Researcher: One loop glutamate stands out on this target, a TNT domain-containing protein from Bacillota, because three side chains of our antibody Fv converge on it.

The target sequence is: MARDNGDPNLDRFLNGEFNNTKLQSGKKIDRFGSNYGSFFGEVGDSRALRAMSPNSDFSNYNQYEVLEELPVREGKIAPWFDEPGGGRQYKLDSDFVNQRQPLLQDGTPLIDKLIELGYLRRI

The starting Fv is: VH: QVQLVQSGAEVKKPGASVKVSCKASGYSFQYYQMHWVRQAPGQGLEWMGYINPFTGSTKYNEKFKGKATMTSDTSASTAYMELSSLRSDDTAVYYCARTGYGTRTLAYWGQGTTVTVSS VL: DIVMTQSPSTLSASVGDRVTITCKASQSVEIFLAWYQQKPGKAPKLLISDISNLQSGVPSRFSGSGSGTEFTLTISSLQPDDFATYFCQQNDRNTWTFGQGTKLEIK

Predicted starting complex, target first:
């Protein structure tokens, strides 16, 4: 296992490592950022564990509850921005999102659509 | 405009089965859960469960497991609810319903299907 | 299952009255509470979602309030079109449940 000058941390997953899994009903997740994004964090993880940019809008924070099985890639966050990382992130499965793209053509944010479709609720 | 049009009234004998249909229009049927609600004569509303037409996933109120079977046919934009082993206390109006924007409340309702079970 | 209990079961009122209907949950449903109106022979009509969010096309004389286990539907000035049965509903838990209903009758 060797790292070169390229970044082996696909989608900010540490060492490109993740599990394909499904978040179950009742799981709570959160996000700093707009409702257009597809990355979520573990509720309670610090900004340092999430390796967030110092330029991020930390006031745009929301928590969600999973209502139906939600396919995700799950793994640890790589170090970034001089932060250690090591927190947990959940990226919505690409096929799951792509299959719903026709519903997003009117500009509705991805997360708002998933709430409407019954996968998430904002808490 | 979202519309849900249900099949007509049914009269059945005890022990029979019935399949109620709910034809949807005005939205992309496969993406939205379809819920079913029962109302016995002179009684309140009971949530029976839903089907997710996209995944085939169902969730039933425990009271109706084994009694109700929810299915869908995306090519026909139609949801179905089948009741088996009918008894007189299955006599009710059965509604299909869909949730509204940004919420899990039932904003769109079919006209209801009266099922009467009598010998 | 979460039991939703409405009071009163029947309410007699006159046009122009302020009317309140109460809904109590057997355990917290947080904000996940809706109100429906139903007239005889018709499907229920959604009035309010998430305690207080008025649905499009519902007159502003309807309002909802409450939290956790206790919720209120208010009609500020009763109109002839408002005589109907009203149901609260929780959608917080896996099994959604309705209150038993409140019939609002003309006095």
């Amino acid at each position: 296992m060797a790292r070169d000058n390229g970044d082996p941390n696909l989608d900010r997953f540490l060492n490109g490592e993740f599990n394909n899994t499904k978040l179950q009903s009742g799981k709570k997740i959160d996000r700093f950022g707009s409702n257009y994004g597809s990355f979520f964090g573990e509720v309670g993880d610090s900004r340092a564990l999430r390796a967030m940019s110092p330029n991020s809008d930390f006031s745009n924070y929301n928590q969600y509850e999973v209502l139906e099985e939600l396919p995700v890639r799950e793994g640890k966050i790589a170090p970034w921005f001089d932060e250690p990382g090591g927190g947990r992130q959940y990226k919505l499965d690409s096929d799951f999102v792509n299959q719903r793209q026709p519903l997003l053509q009117d500009g509705t944010p991805l997360i708002d659509k998933l709430i409407e479709l019954g996968y998430l609720r904002r808490i | 405009q979202v519309q849900l049009v249900q099949s007509g009234a049914e009269v059945k004998k005890p022990g029979a089965s019935v399949k109620v249909s709910c034809k949807a229009s005005g939205y992309s049927f496969q993406y939205y859960q379809m819920h079913w609600v029962r109302q016995a004569p002179g009684q309140g509303l009971e949530w029976m469960g839903y089907i997710n037409p996209f995944t085939g996933s169902t969730k039933y109120n425990e009271k109706f497991k084994g009694k109700a079977t929810m299915t869908s046919d995306t090519s026909a934009s139609t949801a179905y609810m089948e009741l088996s082993s009918l008894r007189s206390d299955d006599t009710a109006v059965y509604y299909c319903a869909r949730t509204g924007y940004g919420t899990r409340t039932l904003a769109y309702w079919g006209q209801g299907t009266t099922v009467t079970v009598s010998s | 299952d979460i039991v939703m209990t409405q009071s009163p079961s029947t309410l007699s009122a006159s046009v122009g009255d302020r009317v309140t209907i109460t809904c109590k949950a057997s355990q917290s449903v947080e904000i996940f509470l809706a109100w429906y109106q139903q007239k005889p022979g018709k499907a229920p009509k959604l009035l309010i979602s998430d305690i207080s969010n008025l649905q499009s096309g519902v007159p502003s004389r309807f309002s909802g309030s409450g939290s956790g286990t206790e919720f209120t539907l208010t009609i500020s000035s009763l109109q002839p079109d408002d005589f109907a049965t009203y149901f609260c509903q929780q959608n917080d838990r896996n099994t959604w449940t309705f209150g038993q209903g409140t019939k609002l009758e003309i006095k």

Modeller: That is target Glu68, numbering sequentially along each chain, and it accepts hydrogen bonds from heavy-chain Gln33, Tyr50 and Asn52. Every structure and outcome here is computed, and none is measured.

Researcher: With the starting design as the template, what do heavy-chain Tyr31Leu and Arg104Ile do?

Modeller: That candidate is a far poorer predicted binder. In the template, Tyr31 in CDR-H1 hydrogen-bonds to the backbone of target Gln99 and lies against target Arg100 and Leu103, while Arg104 in CDR-H3 rests on target Leu67. Leucine cannot supply that bond, but the candidate has no reliable pose, and either swap could be responsible.

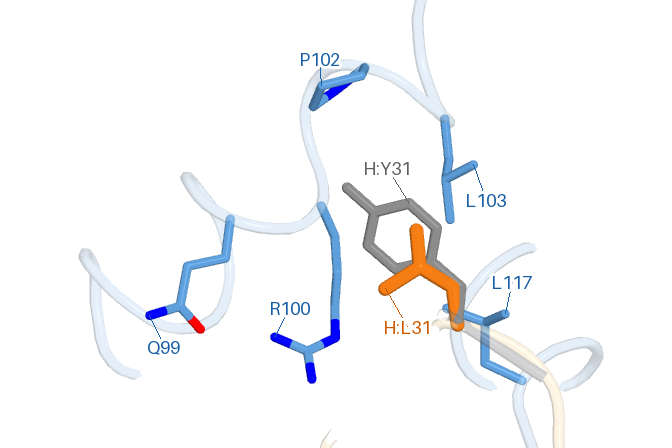
Heavy-chain Tyr31Leu is shown near target Gln99, Arg100 and Leu103, with the old side chain gray, the new one orange and target residues blue. Throughout, dashed lines are the polar contacts of just the one model drawn; a bond that most other predictions lack is treated as absent in the text.

Researcher: What if heavy-chain Tyr31Leu comes with Gln33Asn instead?

Modeller: It is expected to be a much weaker binder. Its placement is uncertain, though asparagine, one carbon shorter, may fall short of target Glu68. Losing the tyrosine could also account for the result.

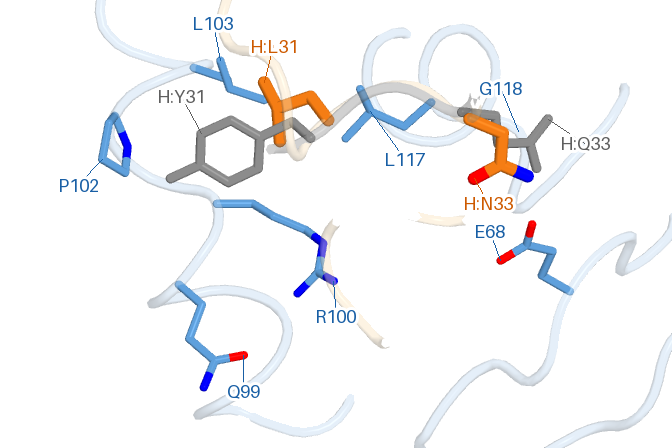
Heavy-chain Tyr31Leu and Gln33Asn are overlaid on the template's pose near target Glu68, Gln99 and Leu103.

Researcher: And heavy-chain Gly102Leu with Arg104Lys?

Modeller: This is a far poorer predicted binder, with no dependable pose. Gly102 in CDR-H3 only grazes target Ile115 and Glu116. Leucine might crowd them or restrict the loop's shape, while lysine keeps the charge but may fit differently against target Leu67.

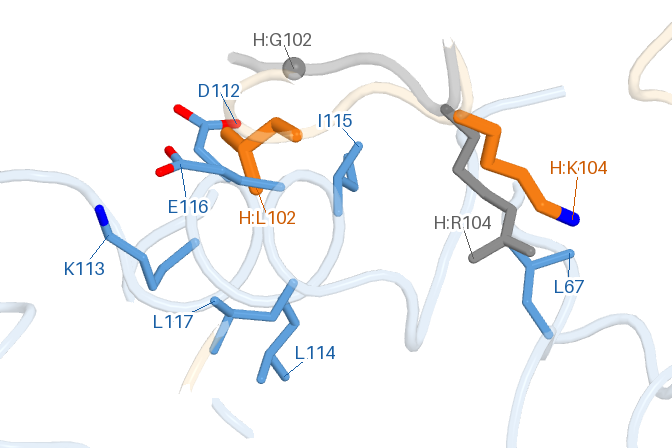
Heavy-chain Gly102Leu and Arg104Lys are placed on the template's pose beside target Leu67, Ile115 and Glu116.

Researcher: How about heavy-chain Phe54Thr and Tyr101Gln?

Modeller: The pair makes a better predicted binder and becomes the template. In CDR-H3, Tyr101 leans on target Glu116, whereas Gln101 hydrogen-bonds to target Thr108. In CDR-H2, Phe54 covers target Gln99 and Arg100, whereas Thr54 hardly reaches the arginine. Among other shifts, the heavy-chain Gly102 backbone gains a bond to target Glu116, and heavy-chain Asn52 loses one to target Tyr119. The new polar contacts may outweigh the lost aromatic packing, but neither swap can be credited alone.

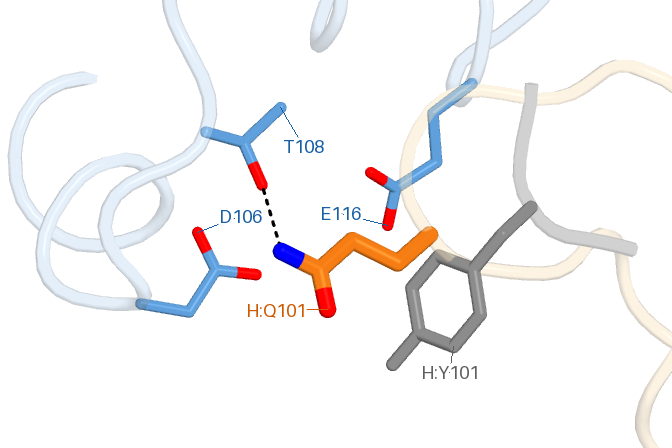
Heavy-chain Tyr101Gln is shown with target Asp106, Thr108 and Glu116.

Researcher: What does heavy-chain Gln33Pro do on that template?

Modeller: A much weaker binder is expected. Proline cannot donate the glutamine's hydrogen bond to target Glu68, and it constrains the backbone. Either could explain why no convincing complex emerges.

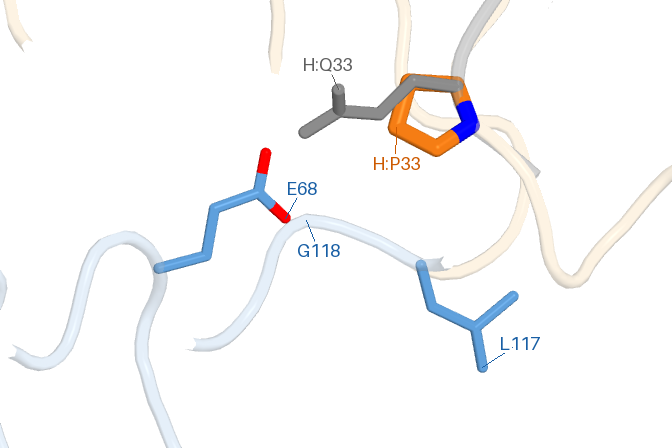
Heavy-chain Gln33Pro is superimposed on the template's pose near target Glu68, Leu117 and Gly118.

Researcher: Consider heavy-chain Tyr32Val together with Thr99His.

Modeller: That is a far poorer predicted binder. Tyr32 in CDR-H1 nestles against target Leu103, Glu116 and Leu117, bonding to Lys113 and Glu116, while Thr99 in CDR-H3 bonds to the target Glu116 backbone. Valine lacks tyrosine's reach and hydroxyl, a plausible cost, but the new contacts are unresolved and histidine may contribute.

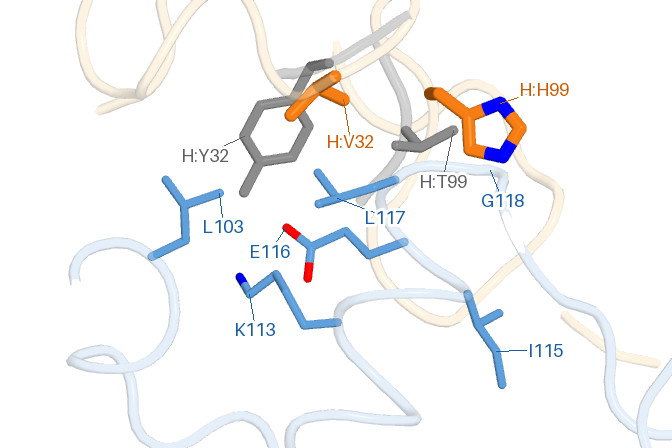
Heavy-chain Tyr32Val and Thr99His are overlaid on the template's pose by target Lys113, Glu116 and Leu117.

Researcher: What about heavy-chain Gln101Arg?

Modeller: It is expected to be a much weaker binder. The neutral amide that bonds to target Thr108 gives way to a longer, positive side chain. Crowding or repulsion from nearby target Lys113 is conceivable, though there is no trustworthy pose to show either.

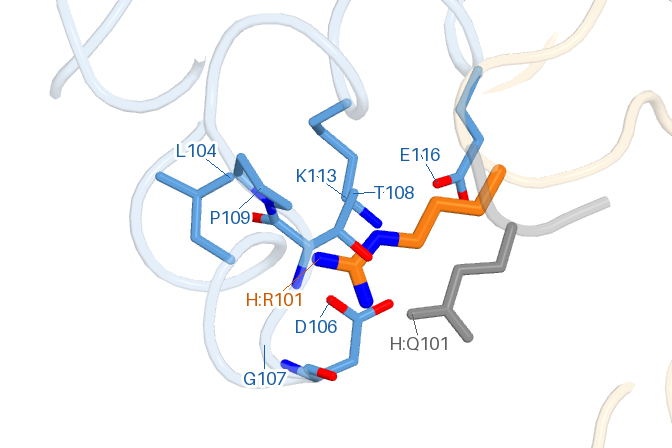
Heavy-chain Gln101Arg is set on the template's pose among target Asp106, Thr108, Lys113 and Glu116.

Researcher: And two arginines in CDR-H1, heavy-chain Ser28Arg and Tyr31Arg?

Modeller: The result is a far poorer predicted binder that cannot be placed with confidence. Ser28 merely brushes target Leu103, whereas Tyr31 supplies ring packing and the bond to target Gln99. Losing those may hurt, as may adding positive charge near target Arg100.

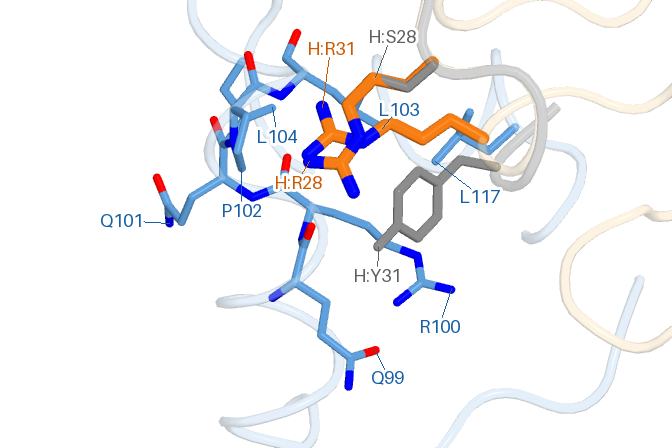
Heavy-chain Ser28Arg and Tyr31Arg are laid over the template's pose near target Gln99, Arg100 and Leu103.

Researcher: How do heavy-chain Gly102Arg and Arg104Val fare?

Modeller: This candidate is expected to be a much weaker binder. The template's Gly102 bonds through its backbone to target Glu116, and its Arg104 lies across target Leu67, Ile115 and Gly118. A bulky replacement for glycine could disturb that bond, but the pose is unsettled and the two effects cannot be separated.

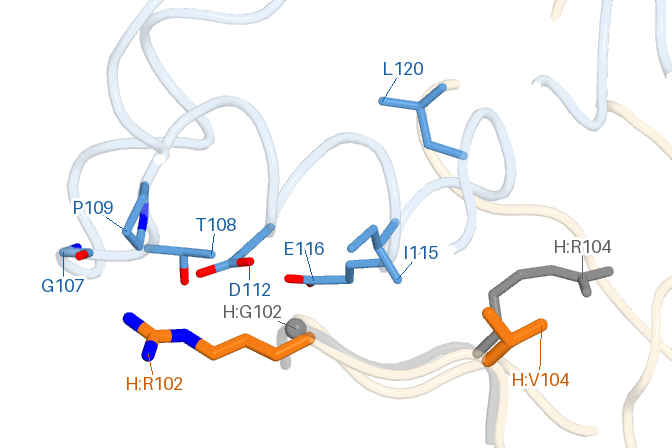
Heavy-chain Gly102Arg and Arg104Val are overlaid on the template's pose near target Asp112, Ile115 and Glu116.

Researcher: Suppose heavy-chain Arg104Thr is paired with light-chain Ile31Lys.

Modeller: That is expected to be a stronger binder, and both swaps enter the template. Thr104 keeps only the arginine's contact with target Ile115. In CDR-L1, where Ile31 has no steady partner, Lys31 bonds to the backbone of target Arg122 and rests on Ile123. Light-chain Phe32 also reaches target Ile123, and the light-chain Asp92 backbone bonds to target Arg121. These gains may offset the losses, which include a salt bridge from light-chain Arg93 to target Glu65, though neither swap is isolated.

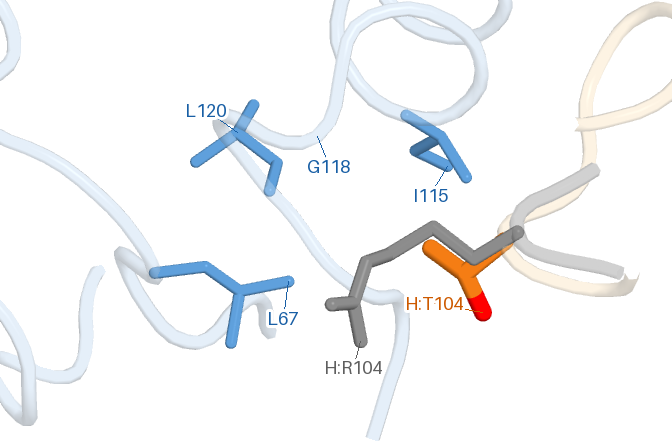
Heavy-chain Arg104Thr is shown beside target Leu67, Ile115, Gly118 and Leu120.

Researcher: What happens with heavy-chain Thr99Phe?

Modeller: It gives a better predicted binder and is carried forward. Threonine's bond to the target Glu116 backbone is replaced by a ring lying against target Glu116 and Gly118. Glycine leaves the backbone exposed, which probably suits a flat aromatic face. Meanwhile, the light-chain Asn91 backbone gains a bond to target Arg121, and heavy-chain Arg98 loses its salt bridge to target Glu116.

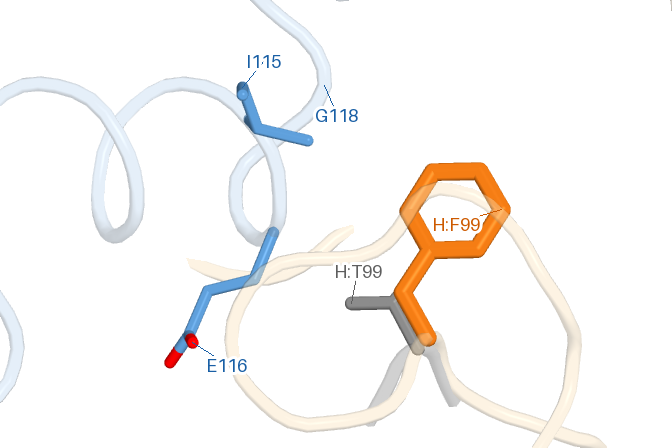
Heavy-chain Thr99Phe is shown with target Ile115, Glu116 and Gly118.

Researcher: And heavy-chain Tyr50Phe with Gln101Tyr?

Modeller: A weaker binder is expected, so the template stays. Tyr50 in CDR-H2 hydrogen-bonds to target Glu68, and Gln101 to target Thr108. Both replacements still touch those partners but lose the bonds, suggesting that packing is an inadequate substitute at one or both polar sites.

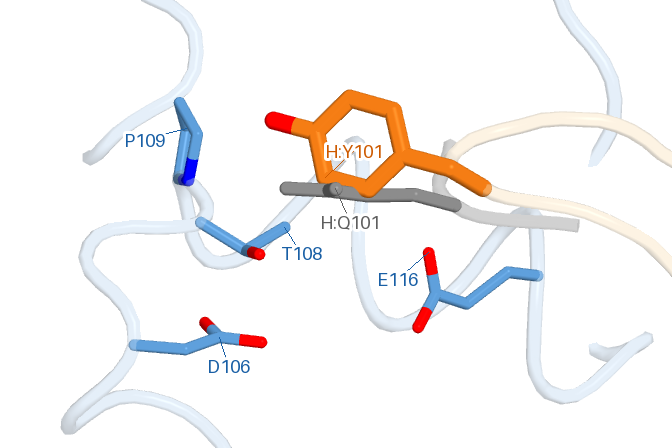
Heavy-chain Gln101Tyr is shown near target Asp106, Thr108 and Pro109.

Researcher: What about heavy-chain Tyr50Met and Phe99Ile?

Modeller: Together they make a far poorer predicted binder, without a reliable pose. Methionine has no hydroxyl for target Glu68, and branched isoleucine may not match the ring's fit over target Glu116 and Gly118. Which matters more is unclear.

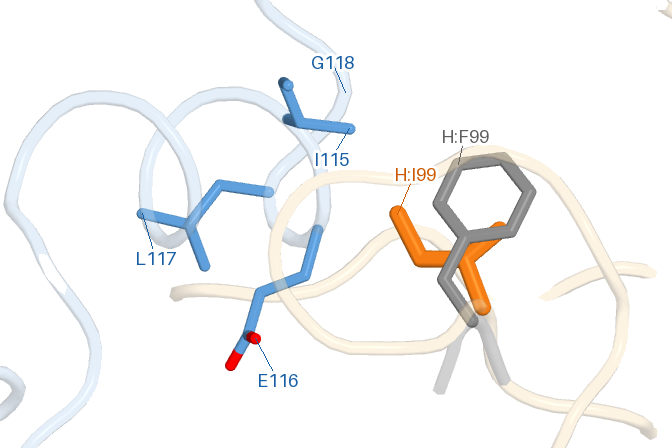
Heavy-chain Phe99Ile is placed on the template's pose by target Glu116, Leu117 and Gly118.

Researcher: How do heavy-chain Ser28Ala and Asn52Asp compare?

Modeller: That candidate is expected to be a much weaker binder. Ser28 has little contact with target Leu103 to lose, but Asn52 in CDR-H2 donates a hydrogen bond to target Glu68. Aspartate would put one negative charge beside another, a likely cause, although the swaps come together and the pose is uncertain.

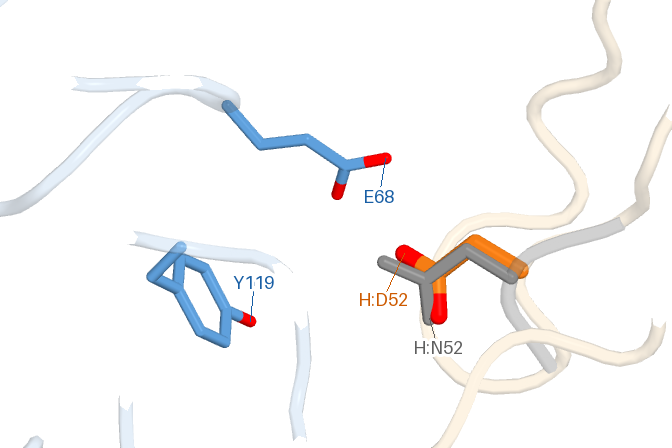
Heavy-chain Asn52Asp is superimposed on the template's pose beside target Glu68 and Tyr119.

Researcher: Take heavy-chain Tyr31Val with light-chain Phe32Tyr.

Modeller: It is a far poorer predicted binder, and its contacts are unresolved. Valine cannot reproduce the tyrosine's bond to target Gln99 and offers less surface to target Arg100 and Leu103. The added light-chain hydroxyl might also disturb the ring's seat on target Arg121 and Ile123.

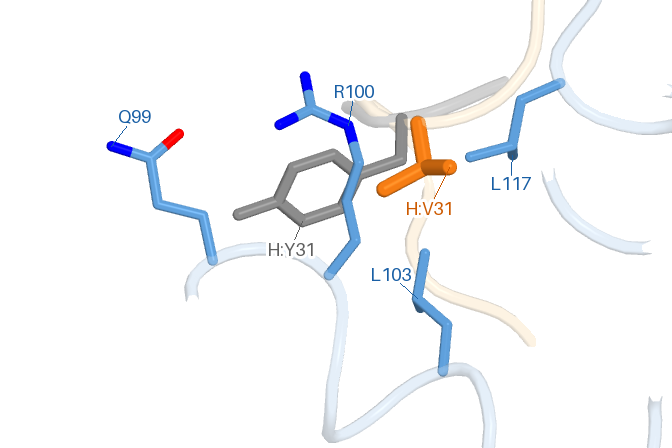
Heavy-chain Tyr31Val is overlaid on the template's pose near target Gln99, Arg100 and Leu103.

Researcher: And heavy-chain Thr103His?

Modeller: It is a poorer predicted binder and is not kept. Either side chain at this CDR-H3 position only skims target Ile115 and Glu116. Heavy-chain Tyr31 and Gln101 even gain some packing, so the contacts do not explain the decline.

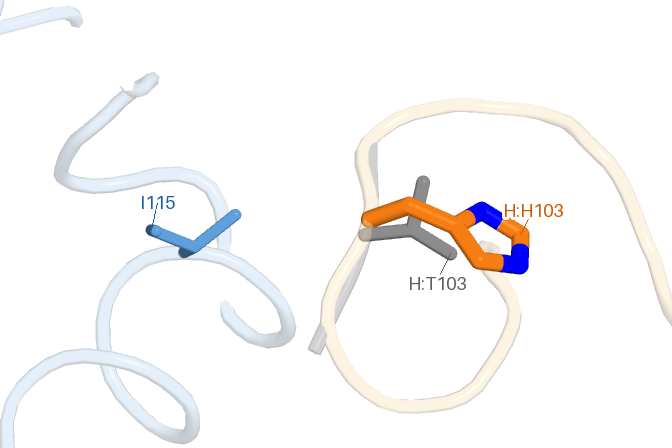
Heavy-chain Thr103His is shown next to target Ile115.

Researcher: Which candidate ranks highest overall?

Modeller: The one carrying heavy-chain Phe54Thr, Thr99Phe, Tyr101Gln and Arg104Thr, plus light-chain Ile31Lys. It is expected to be a much stronger binder than the start, and its interface is confidently modelled.

Its sequence is: VH: QVQLVQSGAEVKKPGASVKVSCKASGYSFQYYQMHWVRQAPGQGLEWMGYINPTTGSTKYNEKFKGKATMTSDTSASTAYMELSSLRSDDTAVYYCARFGQGTTTLAYWGQGTTVTVSS VL: DIVMTQSPSTLSASVGDRVTITCKASQSVEKFLAWYQQKPGKAPKLLISDISNLQSGVPSRFSGSGSGTEFTLTISSLQPDDFATYFCQQNDRNTWTFGQGTKLEIK

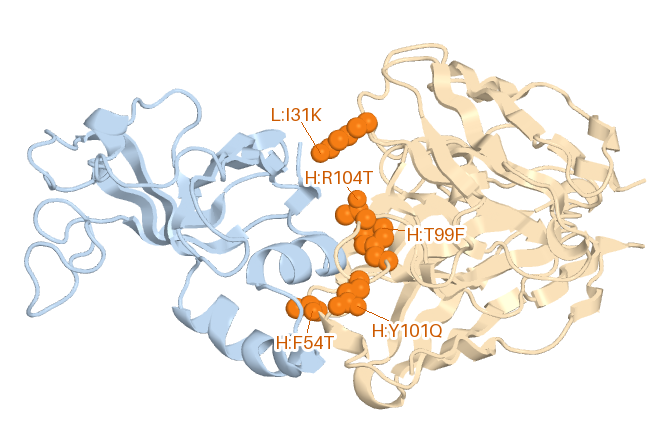
The whole final complex is shown with the target pale blue, the binder pale orange and the side chains that differ from the start as orange spheres.

Researcher: So what does this target want from a binder?

Modeller: The predictions favor neutral hydrogen-bond donors at its polar loops: heavy-chain Gln33, Tyr50 and Asn52 around target Glu68, and heavy-chain Gln101 at target Thr108. Along the helices they favor aromatic rings, with heavy-chain Tyr31 against target Arg100 and Leu103, and heavy-chain Tyr32 and Phe99 around target Glu116. Small heavy-chain Gly102 and Thr104 fit beside target Glu116 and Ile115. At the target's end, Arg121 to Ile123, the light chain supplies a long donor in Lys31, a ring in Phe32, a backbone bond from Asn91 and a negative charge in Asp92.

They disfavor heavy-chain proline at 33, arginine at 101 and histidine at 103. On the less certain evidence of paired swaps, they also discourage replacing the heavy-chain interface tyrosines at 31, 32 and 50, enlarging heavy-chain Gly102, or facing target Glu68 with another acid.